# Reading a minibinder's interface with a PadR domain

A lone tryptophan stands out at this binding site, on a strand among neighbors that include tyrosines, a loop proline and several basic side chains. The target is a Micrococcaceae protein containing a transcription regulator PadR N-terminal domain, and the binder has 89 residues. All structures and binding effects here are computed rather than measured.

Target sequence: MEHSKVLQQIKRSMLPAVLLNLLTEEPAHGYSMLNKLEELDVPGVKSGTLYPLLRTMEQSGDIVSDWQITERGPARKIFKITAQGRQSLESINSWLRQFT

Starting binder: MSALEKFVEALMKKYGKEPGGKPSKKSLEDFKKDMEKFGVDEEIKELLEKLIKAINEGDVKKAKEYFEIIAEDYNEEVLEKLYEKKKNQ

Computed backbone of the complex, before any changes:
Amino acid sequence: MEHSKVLQQIKRSMLPAVLLNLLTEEPAHGYSMLNKLEELDVPGVKSGTLYPLLRTMEQSGDIVSDWQITERGPARKIFKITAQGRQSLESINSWLRQFT
Amino acid sequence: MSALEKFVEALMKKYGKEPGGKPSKKSLEDFKKDMEKFGVDEEIKELLEKLIKAINEGDVKKAKEYFEIIAEDYNEEVLEKLYEKKKNQ
Repeated sequence: MEHSKVLQQIKRSMLPAVLLNLLTEEPAHGYSMLNKLEELDVPGVKSGTLYPLLRTMEQSGDIVSDWQITERGPARKIFKITAQGRQSLESINSWLRQFT
Repeated sequence: MSALEKFVEALMKKYGKEPGGKPSKKSLEDFKKDMEKFGVDEEIKELLEKLIKAINEGDVKKAKEYFEIIAEDYNEEVLEKLYEKKKNQ
């Protein structure tokens, strides 16, 4: 089965960890994270799911946002992982290593 | 009405299809040329193009999605400045 229901459920449940991992590689905008999630075949993630989750993660201290000033065009909101977020991701990865 | 809603409304007057499926006043190719004048980044230009196309096709779900992405990723005050520049041209 190319896309098992269990795998899809796990992918969705792990969405915060996926986002933290993406942000360890580089700061990112919401739209670019949506595109990367599609590339990673994380099903059903639209703006109505992503942005509330990003707000929750920021409220908990795992990420921060700021306005990226550009030479051209409007400022864009950019998200960055915090030290707490890196620790959260490491705790998740450490827990998962027990099962892989 | 938000600045983004006003900006989108102004764009639809130029590039949107007329009621009854009539051709738009200007093409999306003309939209690309016009957006070069504003100096906007490539991603917002692409998002706006996708939004206009979704509205022209009557794809409400895609239109809502692109609108929300723009509203979330971009500062509304800066979008208001883009609207004021467009209005004066």

Each candidate edits the parent sequence, meaning the best binder so far.

## Helix 4 and the following loop

Candidate 1 is E65K. Binder E65 touches target K46 and hydrogen-bonds to target S47. True or false: this edit strengthens predicted binding.

Result: False; it weakens. The lysine forms a salt bridge with target E38 instead, apparently a poor trade for the S47 bonds.

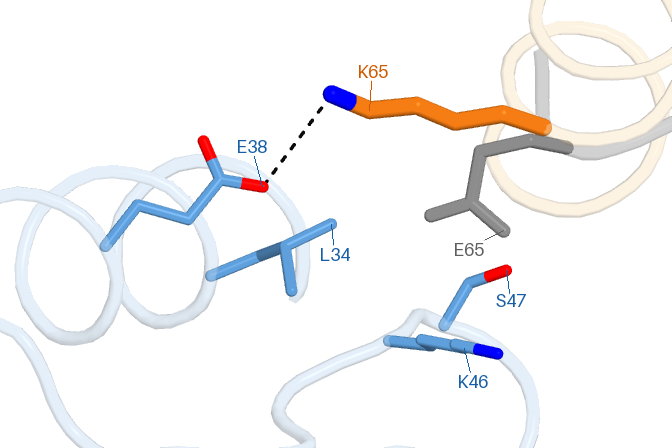
E65K, with the old side chain gray, the new one orange, and target L34, E38, K46 and S47 blue. Dashes in these pictures mark polar contacts in a single prediction; only those that persist from model to model count as bonds in the text.

Candidate 2 is Y74A. Binder Y74 lies against target P74 and R76, hydrogen-bonding to the latter. Is the edit predicted to strengthen or weaken binding?

Result: Predicted to weaken it greatly. No reliable bound arrangement emerges, suggesting that the ring helps seat the binder.

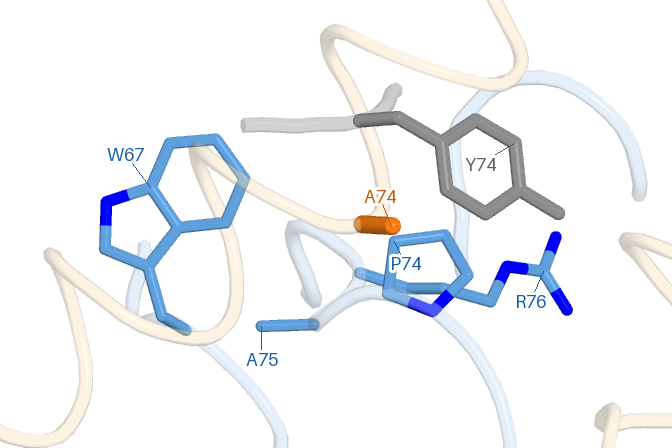
Y74A laid onto the parent's pose, with target W67, P74, A75 and R76.

Candidate 3 is E72I. Binder E72 touches target Y51 and forms a salt bridge with target R55. Is modelled binding worse or better?

Result: Worse. Isoleucine still meets Y51 but cannot pair with R55, a likely cause. Binder E65 and E68 also lose contacts with target S47, despite gains elsewhere.

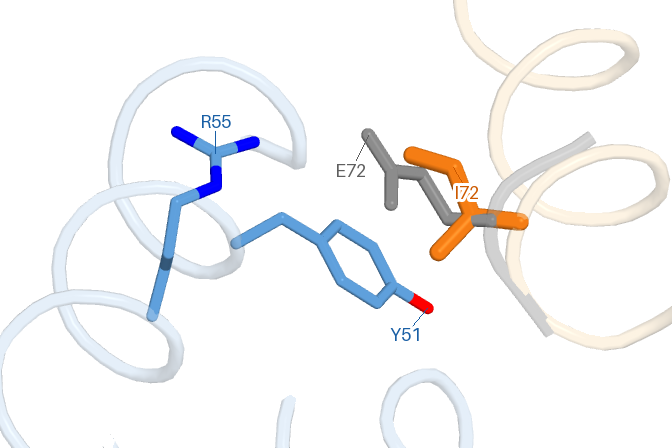
E72I with target Y51 and R55.

## Helix 5

Candidate 4 is V78E. Binder V78 rests on target P74. Should the edit give the target a stronger partner?

Result: Yes, a stronger predicted partner, and the new parent sequence. Glutamate keeps the proline contact and hydrogen-bonds to the backbone of target A75, which valine's side chain cannot do. That probably explains the gain.

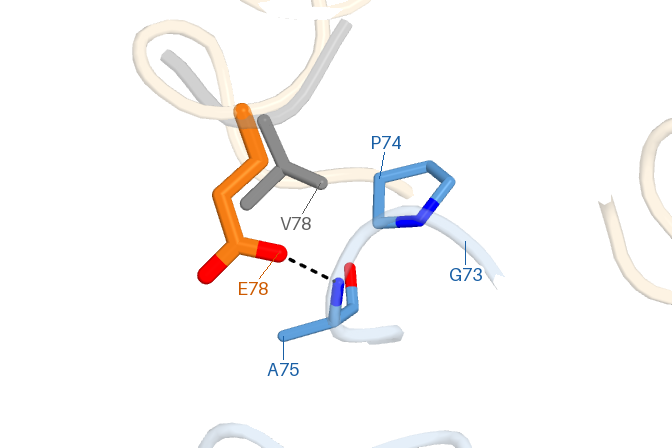
V78E with target G73, P74 and A75.

Candidate 5 is K86I. Binder K86 has no lasting contact with the target. What is the edit likely to do to binding?

Result: Likely nothing; the prediction is about the same, so the parent sequence stays. Isoleucine does not engage the target either, and a lost backbone bond between binder D41 and target R72 seems to matter little.

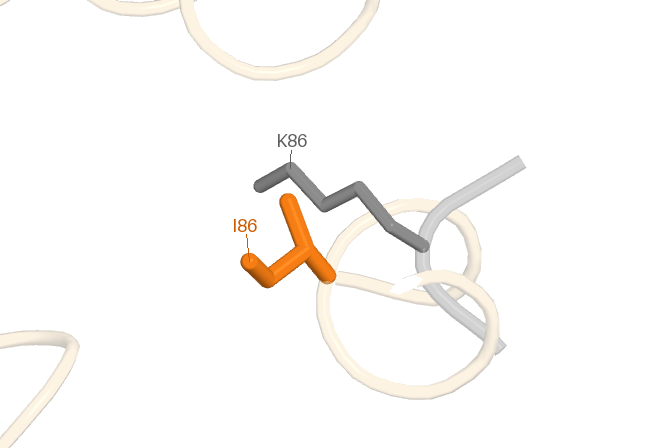
K86I, with no target residue close enough to draw.

## Around the end of helix 4

Candidate 6 is E72V, replacing the binder glutamate that meets target Y51 and R55. Is it expected to hold the target as well as before?

Result: No, far less well. Valine touches Y51 but, like isoleucine, leaves R55 without its salt bridge. The contacts do not explain why this drop is larger.

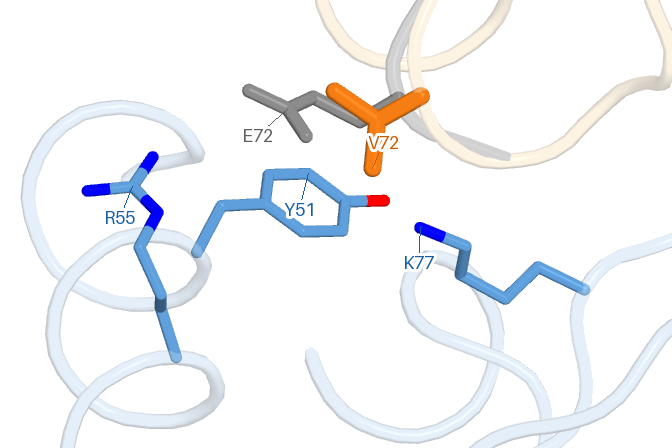
E72V with target Y51, R55 and K77.

Candidate 7, E72Y, replaces the same partner of target R55 with an aromatic residue. True or false: predicted binding improves.

Result: False; it gets weaker. Tyrosine keeps contact with target Y51, while the salt bridge and some contacts with target R76 disappear. All three replacements point to a need for negative charge.

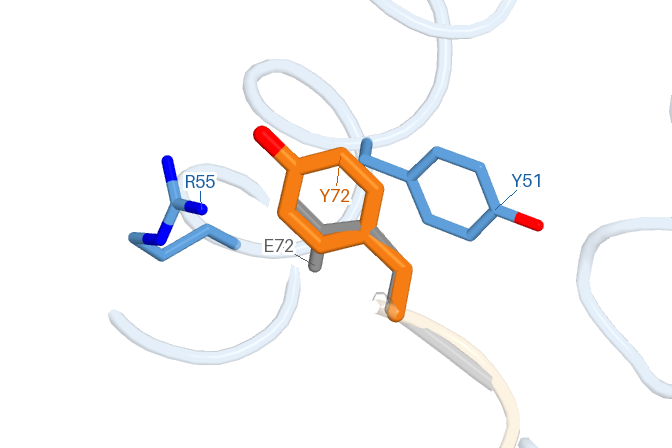
E72Y with target Y51 and R55.

Candidate 8 is N75Y. Binder N75, in the loop after helix 4, sits against target W67. Should this strengthen or weaken binding?

Result: It is predicted to weaken it. Tyrosine retains W67 and adds a backbone hydrogen bond to target A75, but binder E78 loses its own bond there. The loop may shift to accommodate the ring.

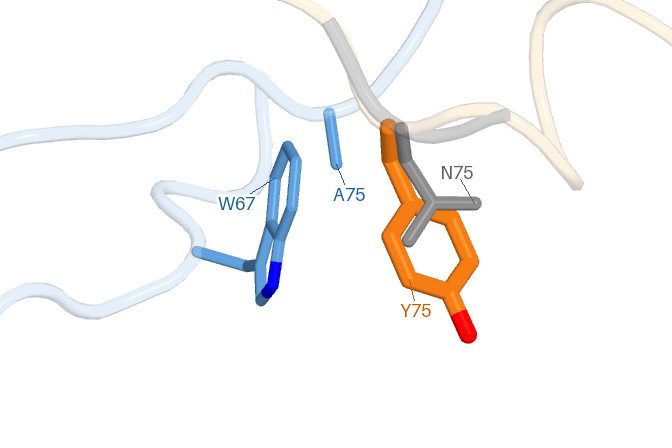
N75Y with target W67 and A75.

## Helices 3 and 5

Candidate 9 is I44H+E78S. Binder I44 and E78 both touch target P74, and E78 also bonds to the backbone of target A75. Is computed binding worse or better?

Result: Better, and both edits enter the parent sequence. Histidine lies against target H29, while serine keeps the P74 contact and A75 bond. Binder E43 gains a hydrogen bond to H29 and binder D41 a salt bridge to target R76, though other R76 contacts go. Neither edit can be credited alone.

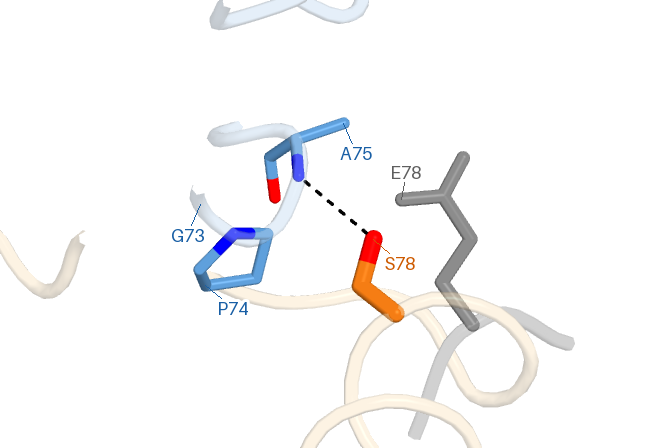
E78S with target G73, P74 and A75.

## Polar side chains on helix 4 and its loop

Candidate 10 applies E65K to this parent sequence, where binder E65 still meets target K46 and S47. Does it offer the target a stronger partner?

Result: No, a much weaker one in the prediction. Lysine only grazes S47, losing the hydrogen bonds, and may be repelled by K46.

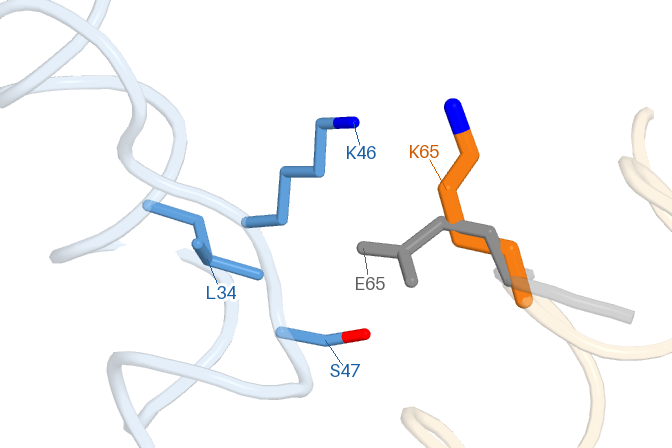
E65K with target L34, K46 and S47.

Candidate 11, N75A, trims the binder side chain touching target W67. What is it likely to do to binding?

Result: Diminish it sharply, the prediction says. Alanine still touches W67 and gains a backbone bond to target A75, while binder E43 and H44 lose target H29. Local contacts do not explain the drop; asparagine may help shape the loop.

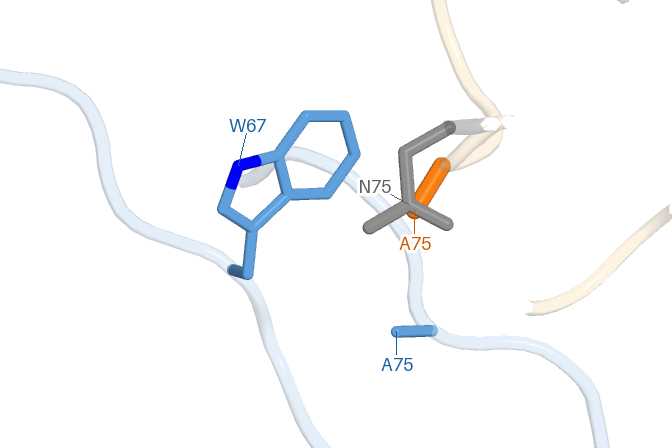
Binder edit N75A with target W67 and A75.

Candidate 12 is D73I. Binder D73 hydrogen-bonds to target Y51 and the backbones of target G30, Y31 and K77. Does the variant hold on as well as before?

Result: No, its predicted hold is far poorer, and it cannot be placed with confidence. Aspartate probably caps the exposed backbone NH groups at the start of a target helix, which a hydrocarbon side chain cannot do.

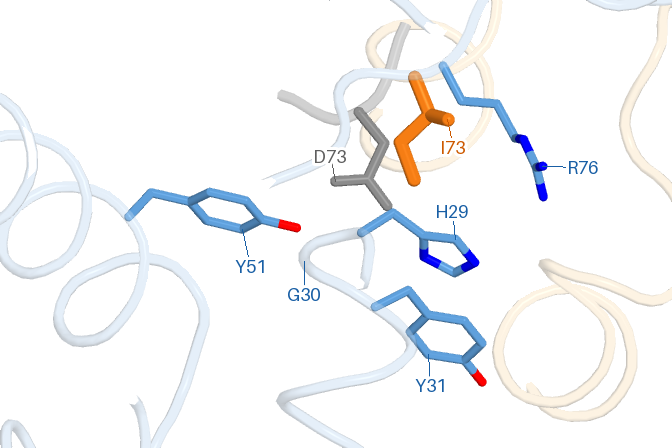
D73I laid onto the parent's pose, with target H29, G30, Y31, Y51 and R76.

Candidate 13, E65T, shortens the binder side chain that reaches target K46 and S47. True or false: this strengthens modelled binding.

Result: False; it becomes far weaker. Threonine merely brushes S47. Taken with lysine, this suggests that both glutamate's reach and its charge matter.

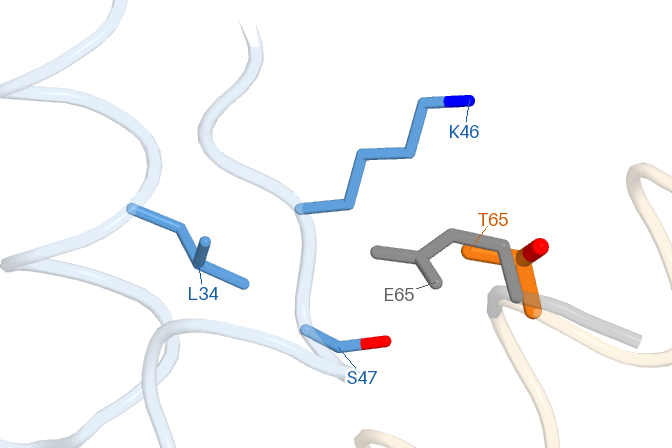
E65T with target L34, K46 and S47.

## The flanks of the interface

Candidate 14 is E43N. On helix 3, binder E43 hydrogen-bonds to target H29 and touches target Y31 and S32. Is binding predicted to strengthen or weaken?

Result: Predicted to weaken greatly. Asparagine keeps only Y31, and binder H44 also loses H29. The shorter, neutral side chain seems unable to hold this patch together.

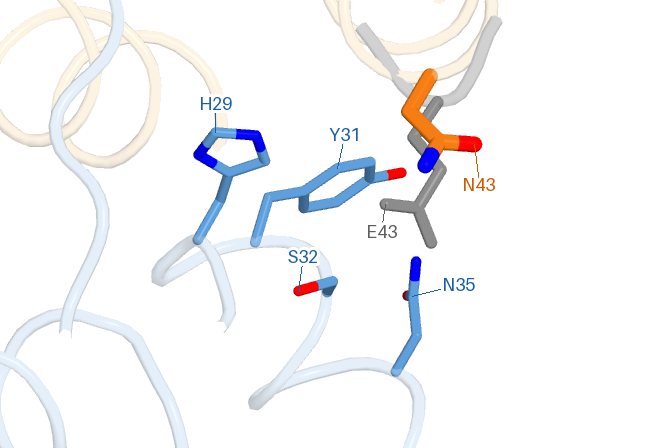
E43N with target H29, Y31, S32 and N35.

Candidate 15 is N75I+K85Q. Binder N75 touches target W67, and binder K85, on helix 5, bonds to the backbone of target R72. Is predicted binding worse or better?

Result: Far worse. Isoleucine contacts target W67 and A75, glutamine makes no lasting contact, and binder E36 also loses its bond to R72. Either edit, or both, could be responsible.

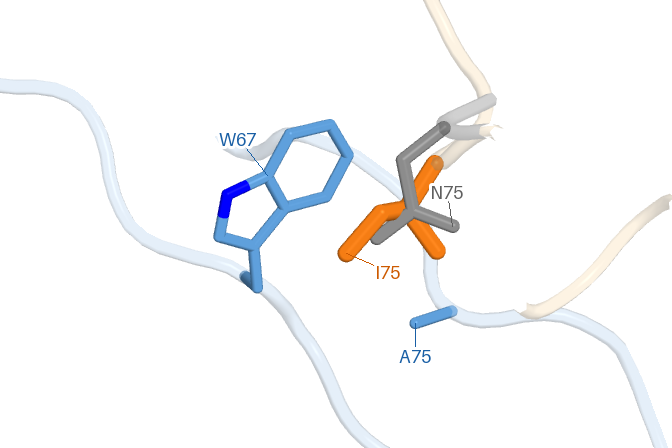
N75I with target W67 and A75.

## Along helix 4

Candidate 16 is K61E. Binder K61 makes no persistent contact with the target. Should this give the target a stronger partner?

Result: Yes, a stronger one as modelled, and the edit is carried forward. Glutamate makes no persistent contact either, so contacts do not explain the gain. Longer-range attraction to this basic site is one possibility.

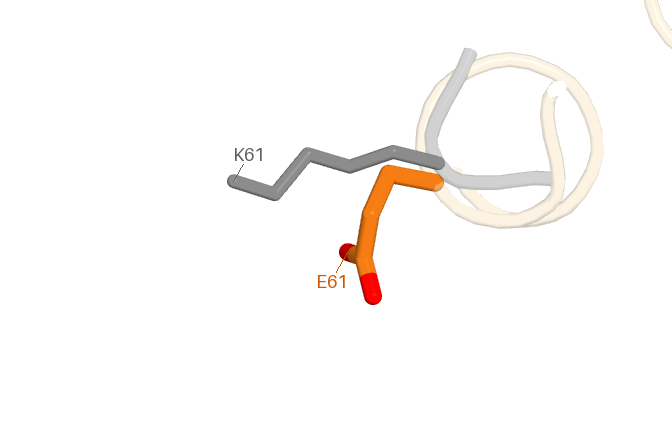
K61E, with no target residue close enough to draw.

Candidate 17 is I69L. Binder I69 nestles against target Y31, L34 and Y51. Is the variant expected to hold on as well as before?

Result: No, far less well. Leucine keeps Y31 and L34 but trades Y51 for target S47. The two side chains are isomers, so the difference probably lies in where they branch.

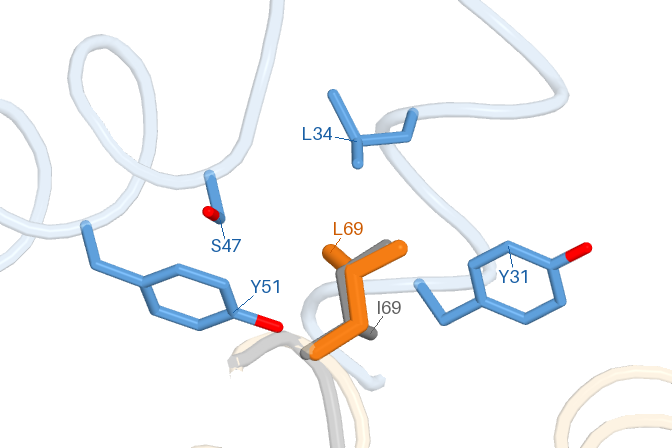
I69L with target Y31, L34, S47 and Y51.

## The whole interface

The best design is candidate 16. It differs from the start by I44H+K61E+V78S and has far better predicted binding, with a confidently modelled interface.

Final binder: MSALEKFVEALMKKYGKEPGGKPSKKSLEDFKKDMEKFGVDEEHKELLEKLIKAINEGDVEKAKEYFEIIAEDYNEESLEKLYEKKKNQ

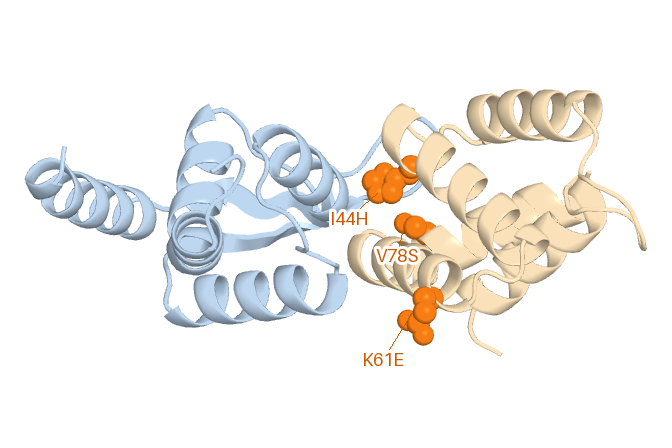
The final complex, with the target pale blue, the binder pale orange and side chains that differ from the start as orange spheres.

The predictions favor an acidic binder helix 4, with E65 reaching target S47, E72 pairing with target R55, and D73 bonding to target Y51 and the backbone of target G30 and Y31. Glutamate is also preferred to lysine at binder position 61, outside the contact surface. For shape, they favor binder I69 against target Y31, L34 and Y51, binder Y74 against target P74 and R76, and binder N75 beside target W67.

On the flanks, they favor binder E43 near target H29 and a side chain at binder position 78 that can hydrogen-bond to the backbone of target A75. Binder H44 and S78 are supported only as a pair. The edits to avoid are neutralizing or reversing the interface acids, removing the ring of binder Y74, and replacing binder N75 or I69, where even leucine is a poor predicted substitute for isoleucine.